Engineer: The target is the cell division protein FtsZ from Aeromonadales.

Target sequence: MSDLLFEPAELDCDAINIGVIGVGGCGGNTVNLLADGALPEHVNIVAMNTDAKALQQSRVNTLQLGKILTRGLGAGAQSEIGRQAAEESLDEIRAQLSGADLCFITAGMGGGTGTGAAPVVAQIARELGIMTVAIVTRPFGFEGKLRARAADEGLNTLAEHTDALLVLPNDYLLKVLGAKTPLLQAFTESSRVIQNAVKGLADIIGQTGLINIDFADVRTIMRQQGKAVMGIGLGKGENKVTDATLQALNNPLLEKVELERARGVLLNVVASMDIGLDDFQKIGDQVAACVGEFATVVSGISLDPNLTDSIQVTMIATGIQPQQETIAPSPAQQSASPAQAEPTPEGLDIPAFLRQRKQQ

Starting minibinder: MKRLYEMIREFGEHLFAFLGVSEEDRKEFEKIMESGDIKKTVREGAQFLIEIIRKYIKDPPLAERVIKTFKKQLARNQ

This is the structural model for those sequences.
Amino acid sequence: MSDLLFEPAELDCDAINIGVIGVGGCGGNTVNLLADGALPEHVNIVAMNTDAKALQQSRVNTLQLGKILTRGLGAGAQSEIGRQAAEESLDEIRAQLSGADLCFITAGMGGGTGTGAAPVVAQIARELGIMTVAIVTRPFGFEGKLRARAADEGLNTLAEHTDALLVLPNDYLLKVLGAKTPLLQAFTESSRVIQNAVKGLADIIGQTGLINIDFADVRTIMRQQGKAVMGIGLGKGENKVTDATLQALNNPLLEKVELERARGVLLNVVASMDIGLDDFQKIGDQVAACVGEFATVVSGISLDPNLTDSIQVTMIATGIQPQQETIAPSPAQQSASPAQAEPTPEGLDIPAFLRQRKQQ
Amino acid sequence: MKRLYEMIREFGEHLFAFLGVSEEDRKEFEKIMESGDIKKTVREGAQFLIEIIRKYIKDPPLAERVIKTFKKQLARNQ
């Protein structure tokens, strides 16, 4: 104690506790990949599943859901079984979450355990006062309409219990990776894309990046009412900054008109050592040019010496108010011009509040 | 003490690359980090990096966020 070189008053020791919960097979795979990297000590990683054999492969802490109901055999693609299994284990879930300030929940929607159990985990986290962000997948189109409907039902329930619900369709993740990615690898690679996004967020919120984001700002952004969307961009080579930024902005789930209505934007950059402050500011300026004048924009960056000539940009846009579309006649609706269909060639202009913050 | 020294050098390397720090300032850092007394070296090296952050980042709230990160890394390696 008296051997400290720096007194605690000289240092900013204010740390938050982050939980990362992988639910079901897809969620479990994602959190297993986190075990390969370094995470801050204040990050707890738990895999939750009904399949005991899958949990035996886990390299992180585990919680078996529904030991009596499923006897470790999984939910059999039945979301109701997944829900009941999580409810059976409610006290154990609460114990795993206790003490967290922020919880990330990752799961694949459309199956049994992830679809059914993730909303229960989120509900318990909210009851404990934990800020809860869900980062989940939708099934590929080729998996069929029945699986897609199950995913949609689970997403609706999950949305009721999260501060932010970030949905990454597997078809979108395939496009981010590149259209030439073999389809058999697509399931494995989607878990890695989600793992990279969660790790990047955990780093800059956990204060282990180069420029980090205060938890108070994260809370403000994630608790905006309305739609939330995650955009991901990957860049390599000479144009990596521009390519990654534009790819992150061009999420097919987010129309440019909707982005102009965002109330909050969180921007995370993970980059090779050749990226500088001017590049980071350029990324921020390009994103700010696409959002409304009064949106709150916060950003962070980590440099990774193991990366070569590459960058990943992750954008979370929140508080996107639904554009009021009425089937009933409205006098204002007949004034809807082609200009509303083309909001964006000039939408790259930097909003005034961001120009004031970024001009240095 | 060696752990803190290595962390300060690593953070400094990342910081210098990110900010495009001048050769004069890089040489001054090396001079500080090559002194013989490791306790003095660590304290002066950490203080110098804080000064670099304030010198090169013109937005004071941004500079303080970077300093906050560095101080947390000091605490973790102490």

Analyst: All structures and binding changes discussed here are computed predictions, not measurements.

Engineer: The first step is F18W. What does the binder's F18 touch, and how does the mutation fare?

Analyst: From helix 1, it nestles among the target's L210, I211, G276, L277, F280, I301 and L303, with a backbone hydrogen bond to L277. Tryptophan scores far below the starting design. The variant has no reliable placement on the target, which suggests the double ring is too large for this hydrophobic pocket.

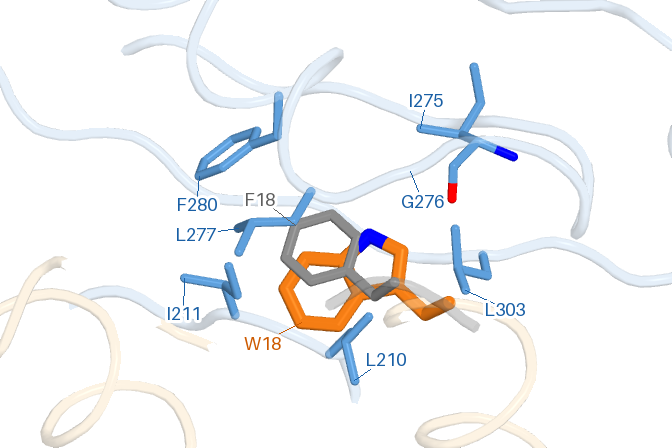
F18W near target L210, I211, L277 and F280, with the old side chain gray, the new one orange and target residues blue. Throughout, dashed lines are the polar contacts of just the one model drawn; some don't hold up in repeat predictions, and the text doesn't count them.

Engineer: What about F18Q, in the same pocket?

Analyst: It brings a large predicted loss, and the binding arrangement becomes uncertain. Burying a polar amide among nonpolar side chains probably costs hydrogen bonds to water that the pocket cannot replace.

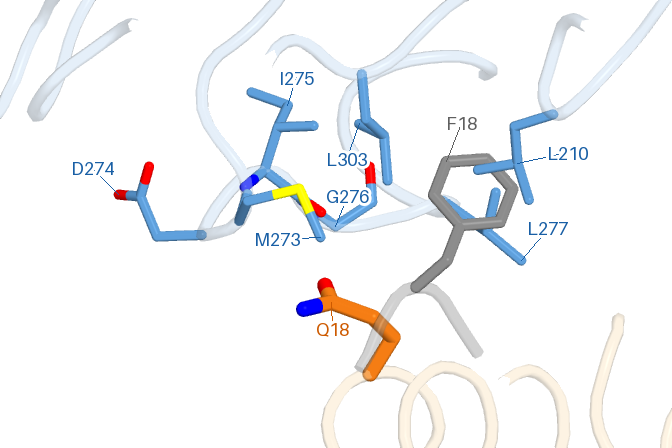
F18Q beside target L210, M273, L277 and L303.

Engineer: And lysine there, F18K?

Analyst: That also ranks far worse, with no dependable complex. Lysine has a long hydrocarbon stem, but its charged tip is likely costly to bury. F18 stays.

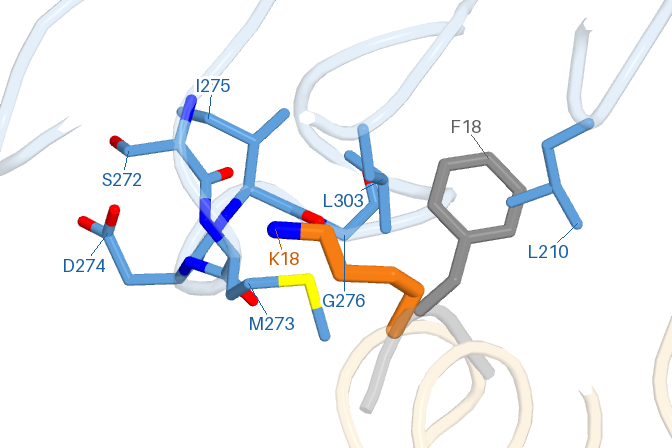
F18K laid onto the earlier design's pose, near target L210, M273 and L303.

Engineer: R65S changes a helix 4 arginine that only grazes target N212 and S299. What happens?

Analyst: It scores level with the start, which remains the running best. Serine makes no lasting contact, and binder R43 loses touch with target L5. The arginine apparently contributes little in this design.

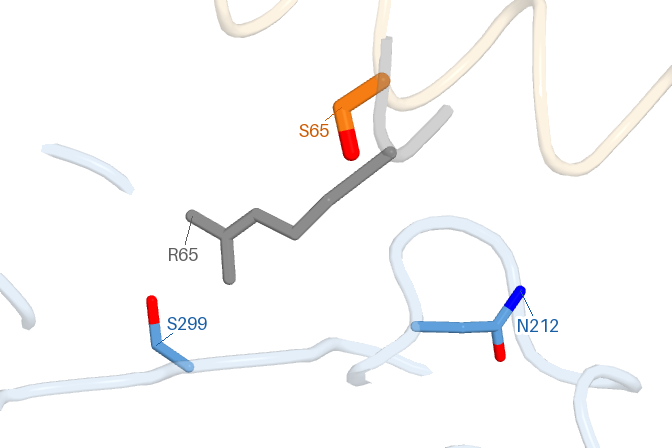
R65S with target N212 and S299.

Engineer: In helix 3, binder V42 rests against target L5 and F6. How does V42W do?

Analyst: It is expected to be a much weaker binder. No trustworthy arrangement emerges, so crowding is only an inference: tryptophan may take up room needed by the target's N-terminal loop.

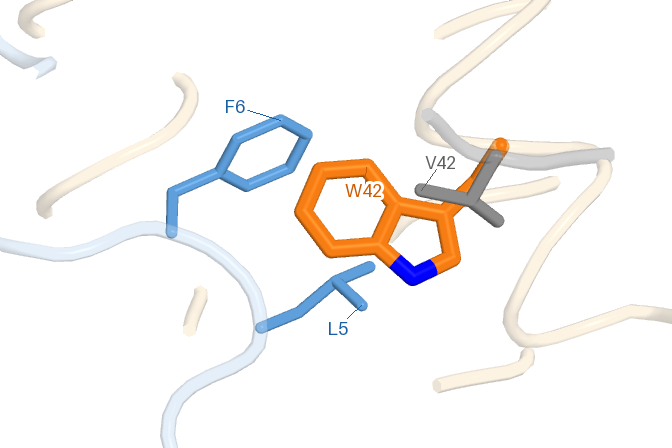
V42W superimposed on the earlier design's pose, with target L5 and F6.

Engineer: L62V shortens a helix 4 side chain that meets target I211. What is the result?

Analyst: It ranks worse than the running best, and its placement is unclear. Valine may fall short of target I211, and its branching near the backbone generally suits helices less well.

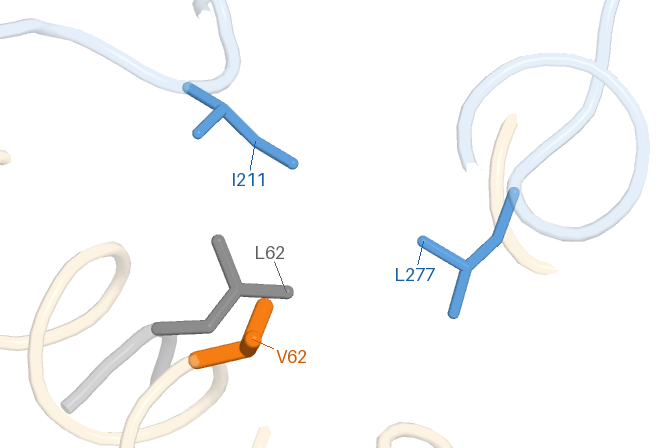
L62V near target I211 and L277.

Engineer: Binder V66, a turn along that helix, also contacts target I211. What does V66Y do?

Analyst: It gives a predicted loss, without a well-defined complex. The tyrosine ring plausibly needs more space than this spot offers. The starting design is still the running best.

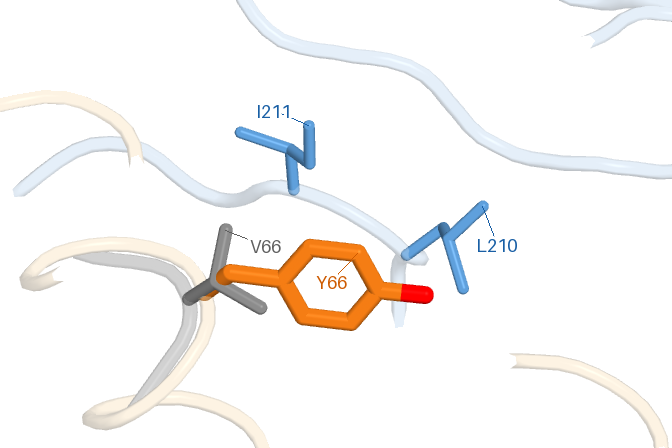
V66Y beside target L210 and I211.

Engineer: How about L4Y, where the binder's helix 1 leucine leans on target F6?

Analyst: That scores far below the running best, and its contacts cannot be read reliably. Aromatic rings can pair well, but here the extra bulk or the hydroxyl may disrupt the fit around target F6.

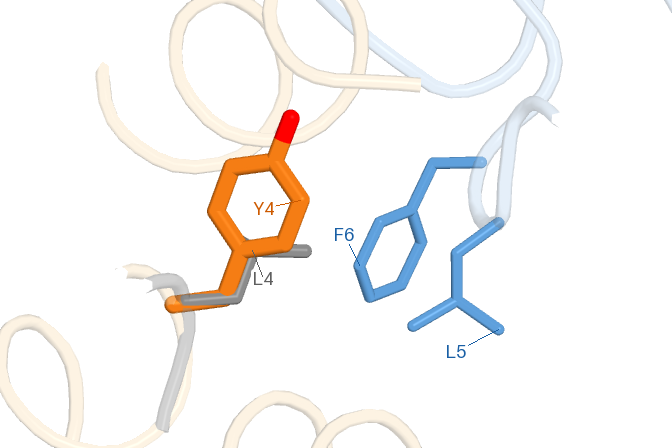
L4Y overlaid on the earlier design's pose, with target L5 and F6.

Engineer: Q73R replaces a helix 4 glutamine that brushes target T208 and G209. How does it compare?

Analyst: It ranks better and becomes the running best. The arginine lightly touches target Q207, T208 and G209. Elsewhere, binder A75 gains contact with target P8, while binder R43 loses target L5. A long, positive side chain may suit the loop's backbone oxygens, though such faint contacts do not fully explain the gain.

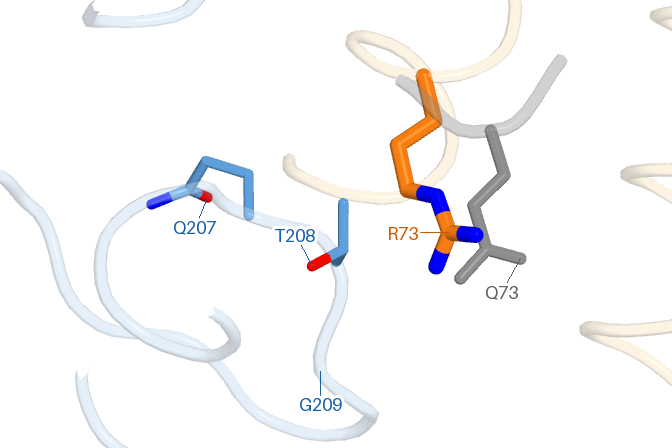
Q73R alongside target Q207, T208 and G209.

Engineer: With R73 carried forward, what about L74S? That helix 4 leucine lies against target F6.

Analyst: The variant is expected to be a weaker binder. Serine still touches target F6, but the surroundings shift. Binder L4 and V42 lose F6 as binder I50 gains it, and binder L4 and A46 pick up target L5 as binder M1 lets go. A small polar group probably covers the ring poorly, so leucine stays.

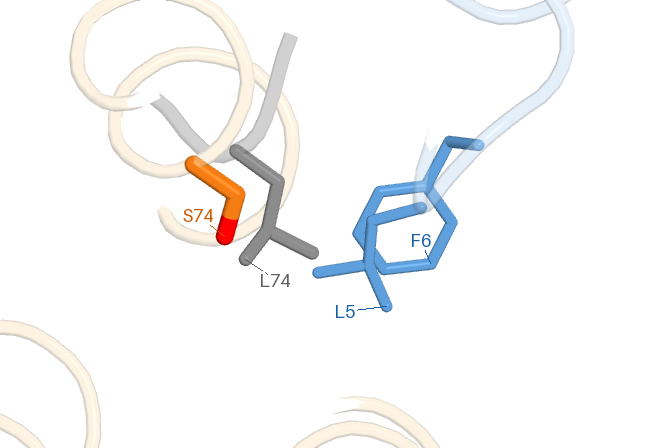
L74S with target L5 and F6.

Engineer: I57F alters a binder loop residue in contact with target L277. Does it matter?

Analyst: The ranking hardly moves, so the mutation is not kept. Phenylalanine reaches target I211 as well as L277, and binder T69 gains packing and a hydrogen bond with target Q207. Added contacts do not necessarily mean stronger predicted binding.

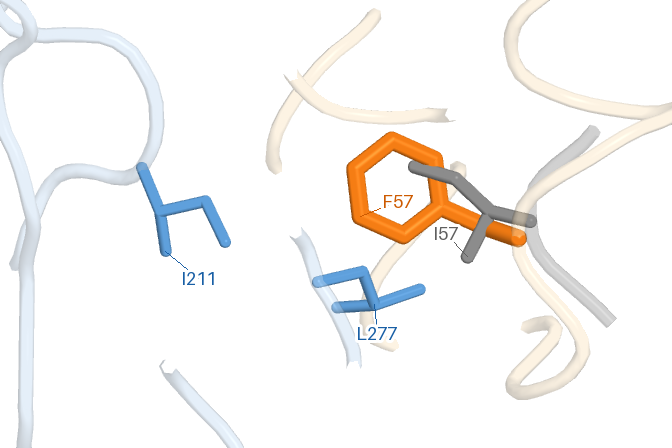
I57F near target I211 and L277.

Engineer: What does V66Y do in the design carrying R73, where the valine only skims target L210 and I211?

Analyst: It produces a large predicted loss, again with no convincing placement. Even a residue with little direct contact may occupy a space too tight for tyrosine.

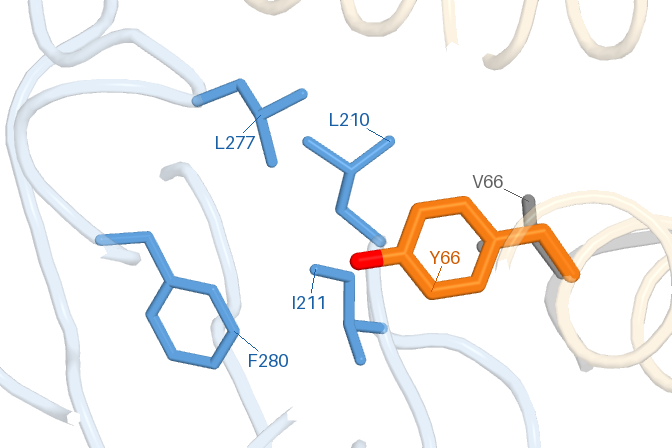
V66Y among target L210, I211, L277 and F280.

Engineer: Back at the binder leucine that meets target F6, how does L74M fare?

Analyst: It roughly ties with the running best, which stands. Methionine retains target F6, although binder M1 loses target L5 and binder L4 loses F6. Unlike serine, it presumably supplies enough nonpolar surface to stand in for leucine.

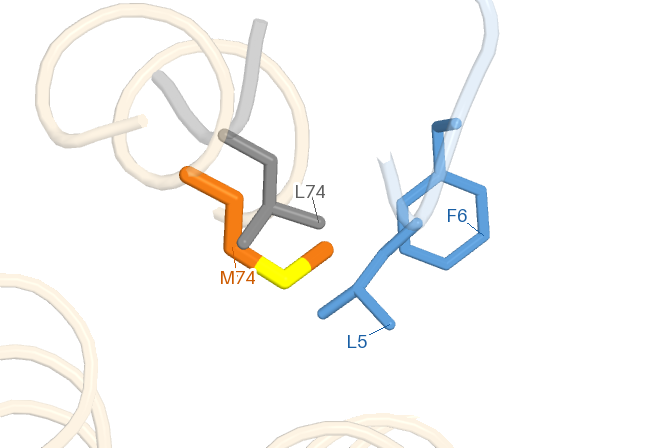
L74M beside target L5 and F6.

Engineer: F18L changes the binder residue in the pocket around target L210, I211 and L277. What is predicted?

Analyst: Essentially no change, so F18 remains. Leucine keeps target L210, I211, G276, L277 and I301, plus the backbone hydrogen bond. It gives up target F280 and L303, while binder H14 gains target L210. Taken with tryptophan, glutamine and lysine, this suggests the pocket needs a hydrophobic group of suitable size, which need not be aromatic.

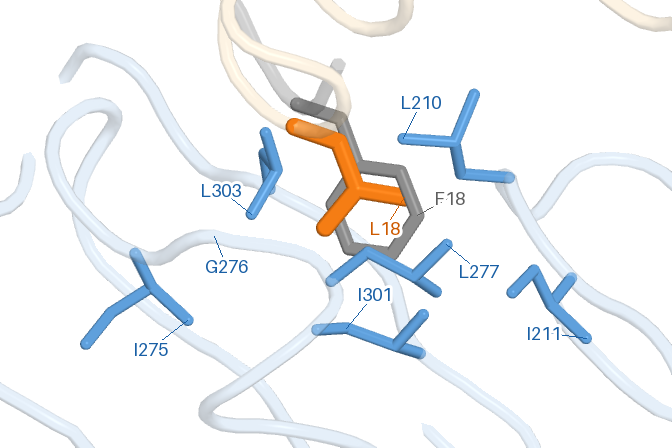
F18L among target L210, I211, L277, I301 and L303.

Engineer: In helix 4, binder T69 currently sits against target N212. What comes of T69S?

Analyst: It scores above the running best and is carried forward. Serine keeps that contact and adds a hydrogen bond to N212. Binder R73 now bonds to the backbone of target T208, while binder A75 loses target P8. Removing a methyl group may let the helix settle better against the loop. Threonine also bonds to N212 in the starting design, so that bond alone is an incomplete explanation.

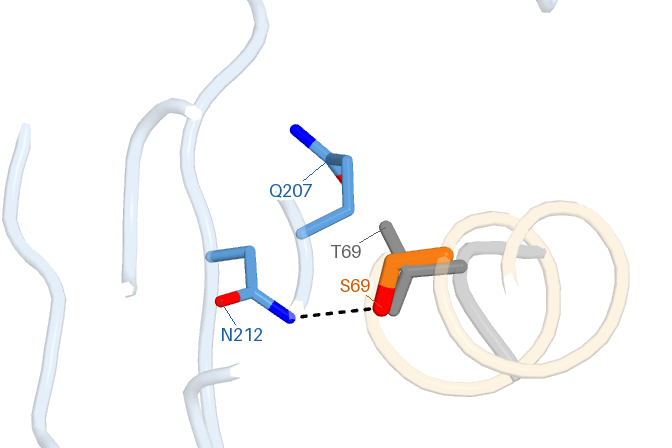
T69S with target Q207 and N212.

Engineer: On that background, what about L74I, again at the leucine touching target F6?

Analyst: It ranks about the same and is left out. Isoleucine contacts target L5 and F6, binder K39 forms a salt bridge with target D3, and binder K71 reaches F6. Binder V42 and Q78 lose F6, including Q78's hydrogen bond to its backbone. These shifts may cancel, with isoleucine preserving the nonpolar cover.

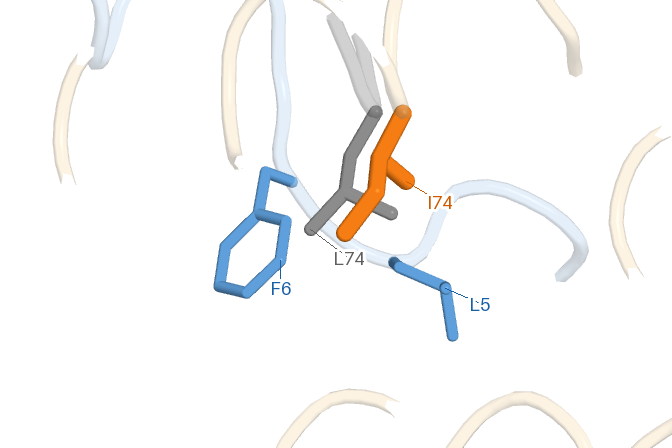
L74I next to target L5 and F6.

Engineer: A75L enlarges a helix 4 residue with no consistent target contact. How does that step go?

Analyst: There is no clear predicted gain or loss, so alanine stays. Leucine reaches target F6, P8 and C13, but contact with this probably flexible stretch may bring little net benefit.

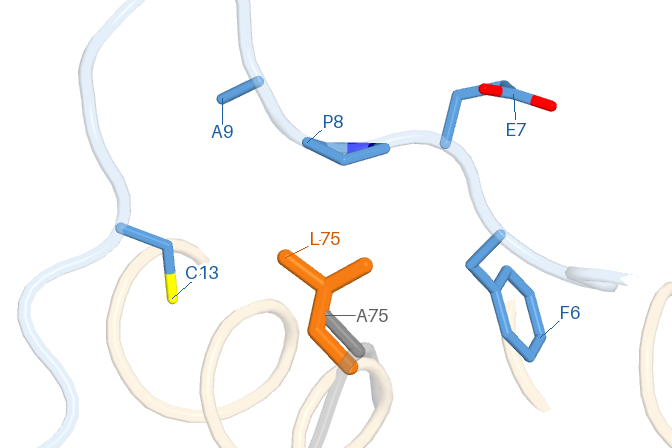
A75L near target F6, P8 and C13.

Engineer: Which design is best overall?

Analyst: The one carrying Q73R and T69S. It ranks far better than the start, and its interface is predicted with confidence.

Final sequence: MKRLYEMIREFGEHLFAFLGVSEEDRKEFEKIMESGDIKKTVREGAQFLIEIIRKYIKDPPLAERVIKSFKKRLARNQ

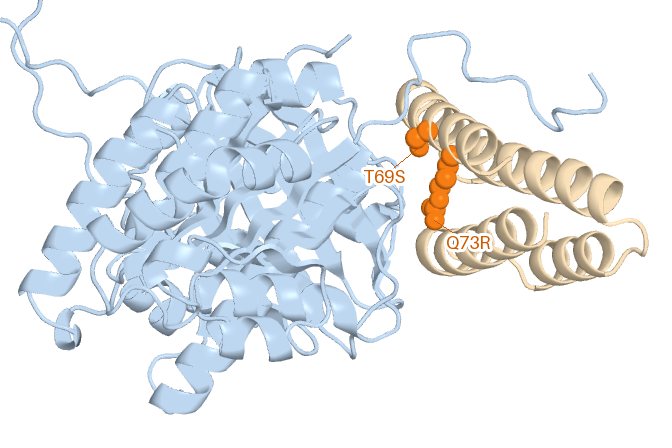
The whole final complex, with the target pale blue, the binder pale orange and the changed side chains, S69 and R73, as orange spheres.

Engineer: What does this target want from a binder?

Analyst: The predictions favor well-fitted hydrophobic contacts in two regions. Binder position 18 needs a side chain like phenylalanine or leucine for the pocket around target L210, I211 and L277, with binder L62 and a compact V66 nearby. The target's L5 and F6 are held by binder L4, V42 and a nonpolar residue at 74, where leucine, methionine and isoleucine rank alike.

Along the target loop from Q207 to N212, the predictions favor polar partners: serine at binder position 69 for target N212, and arginine at 73 for the backbone of target T208.

On the binder, they argue against polar or charged residues at 18, shrinking 62 to valine or 74 to serine, and oversized rings, namely tryptophan at 18 or 42 and tyrosine at 4 or 66. Extra hydrophobic bulk at 57 or 75 is tolerated but brings no predicted gain.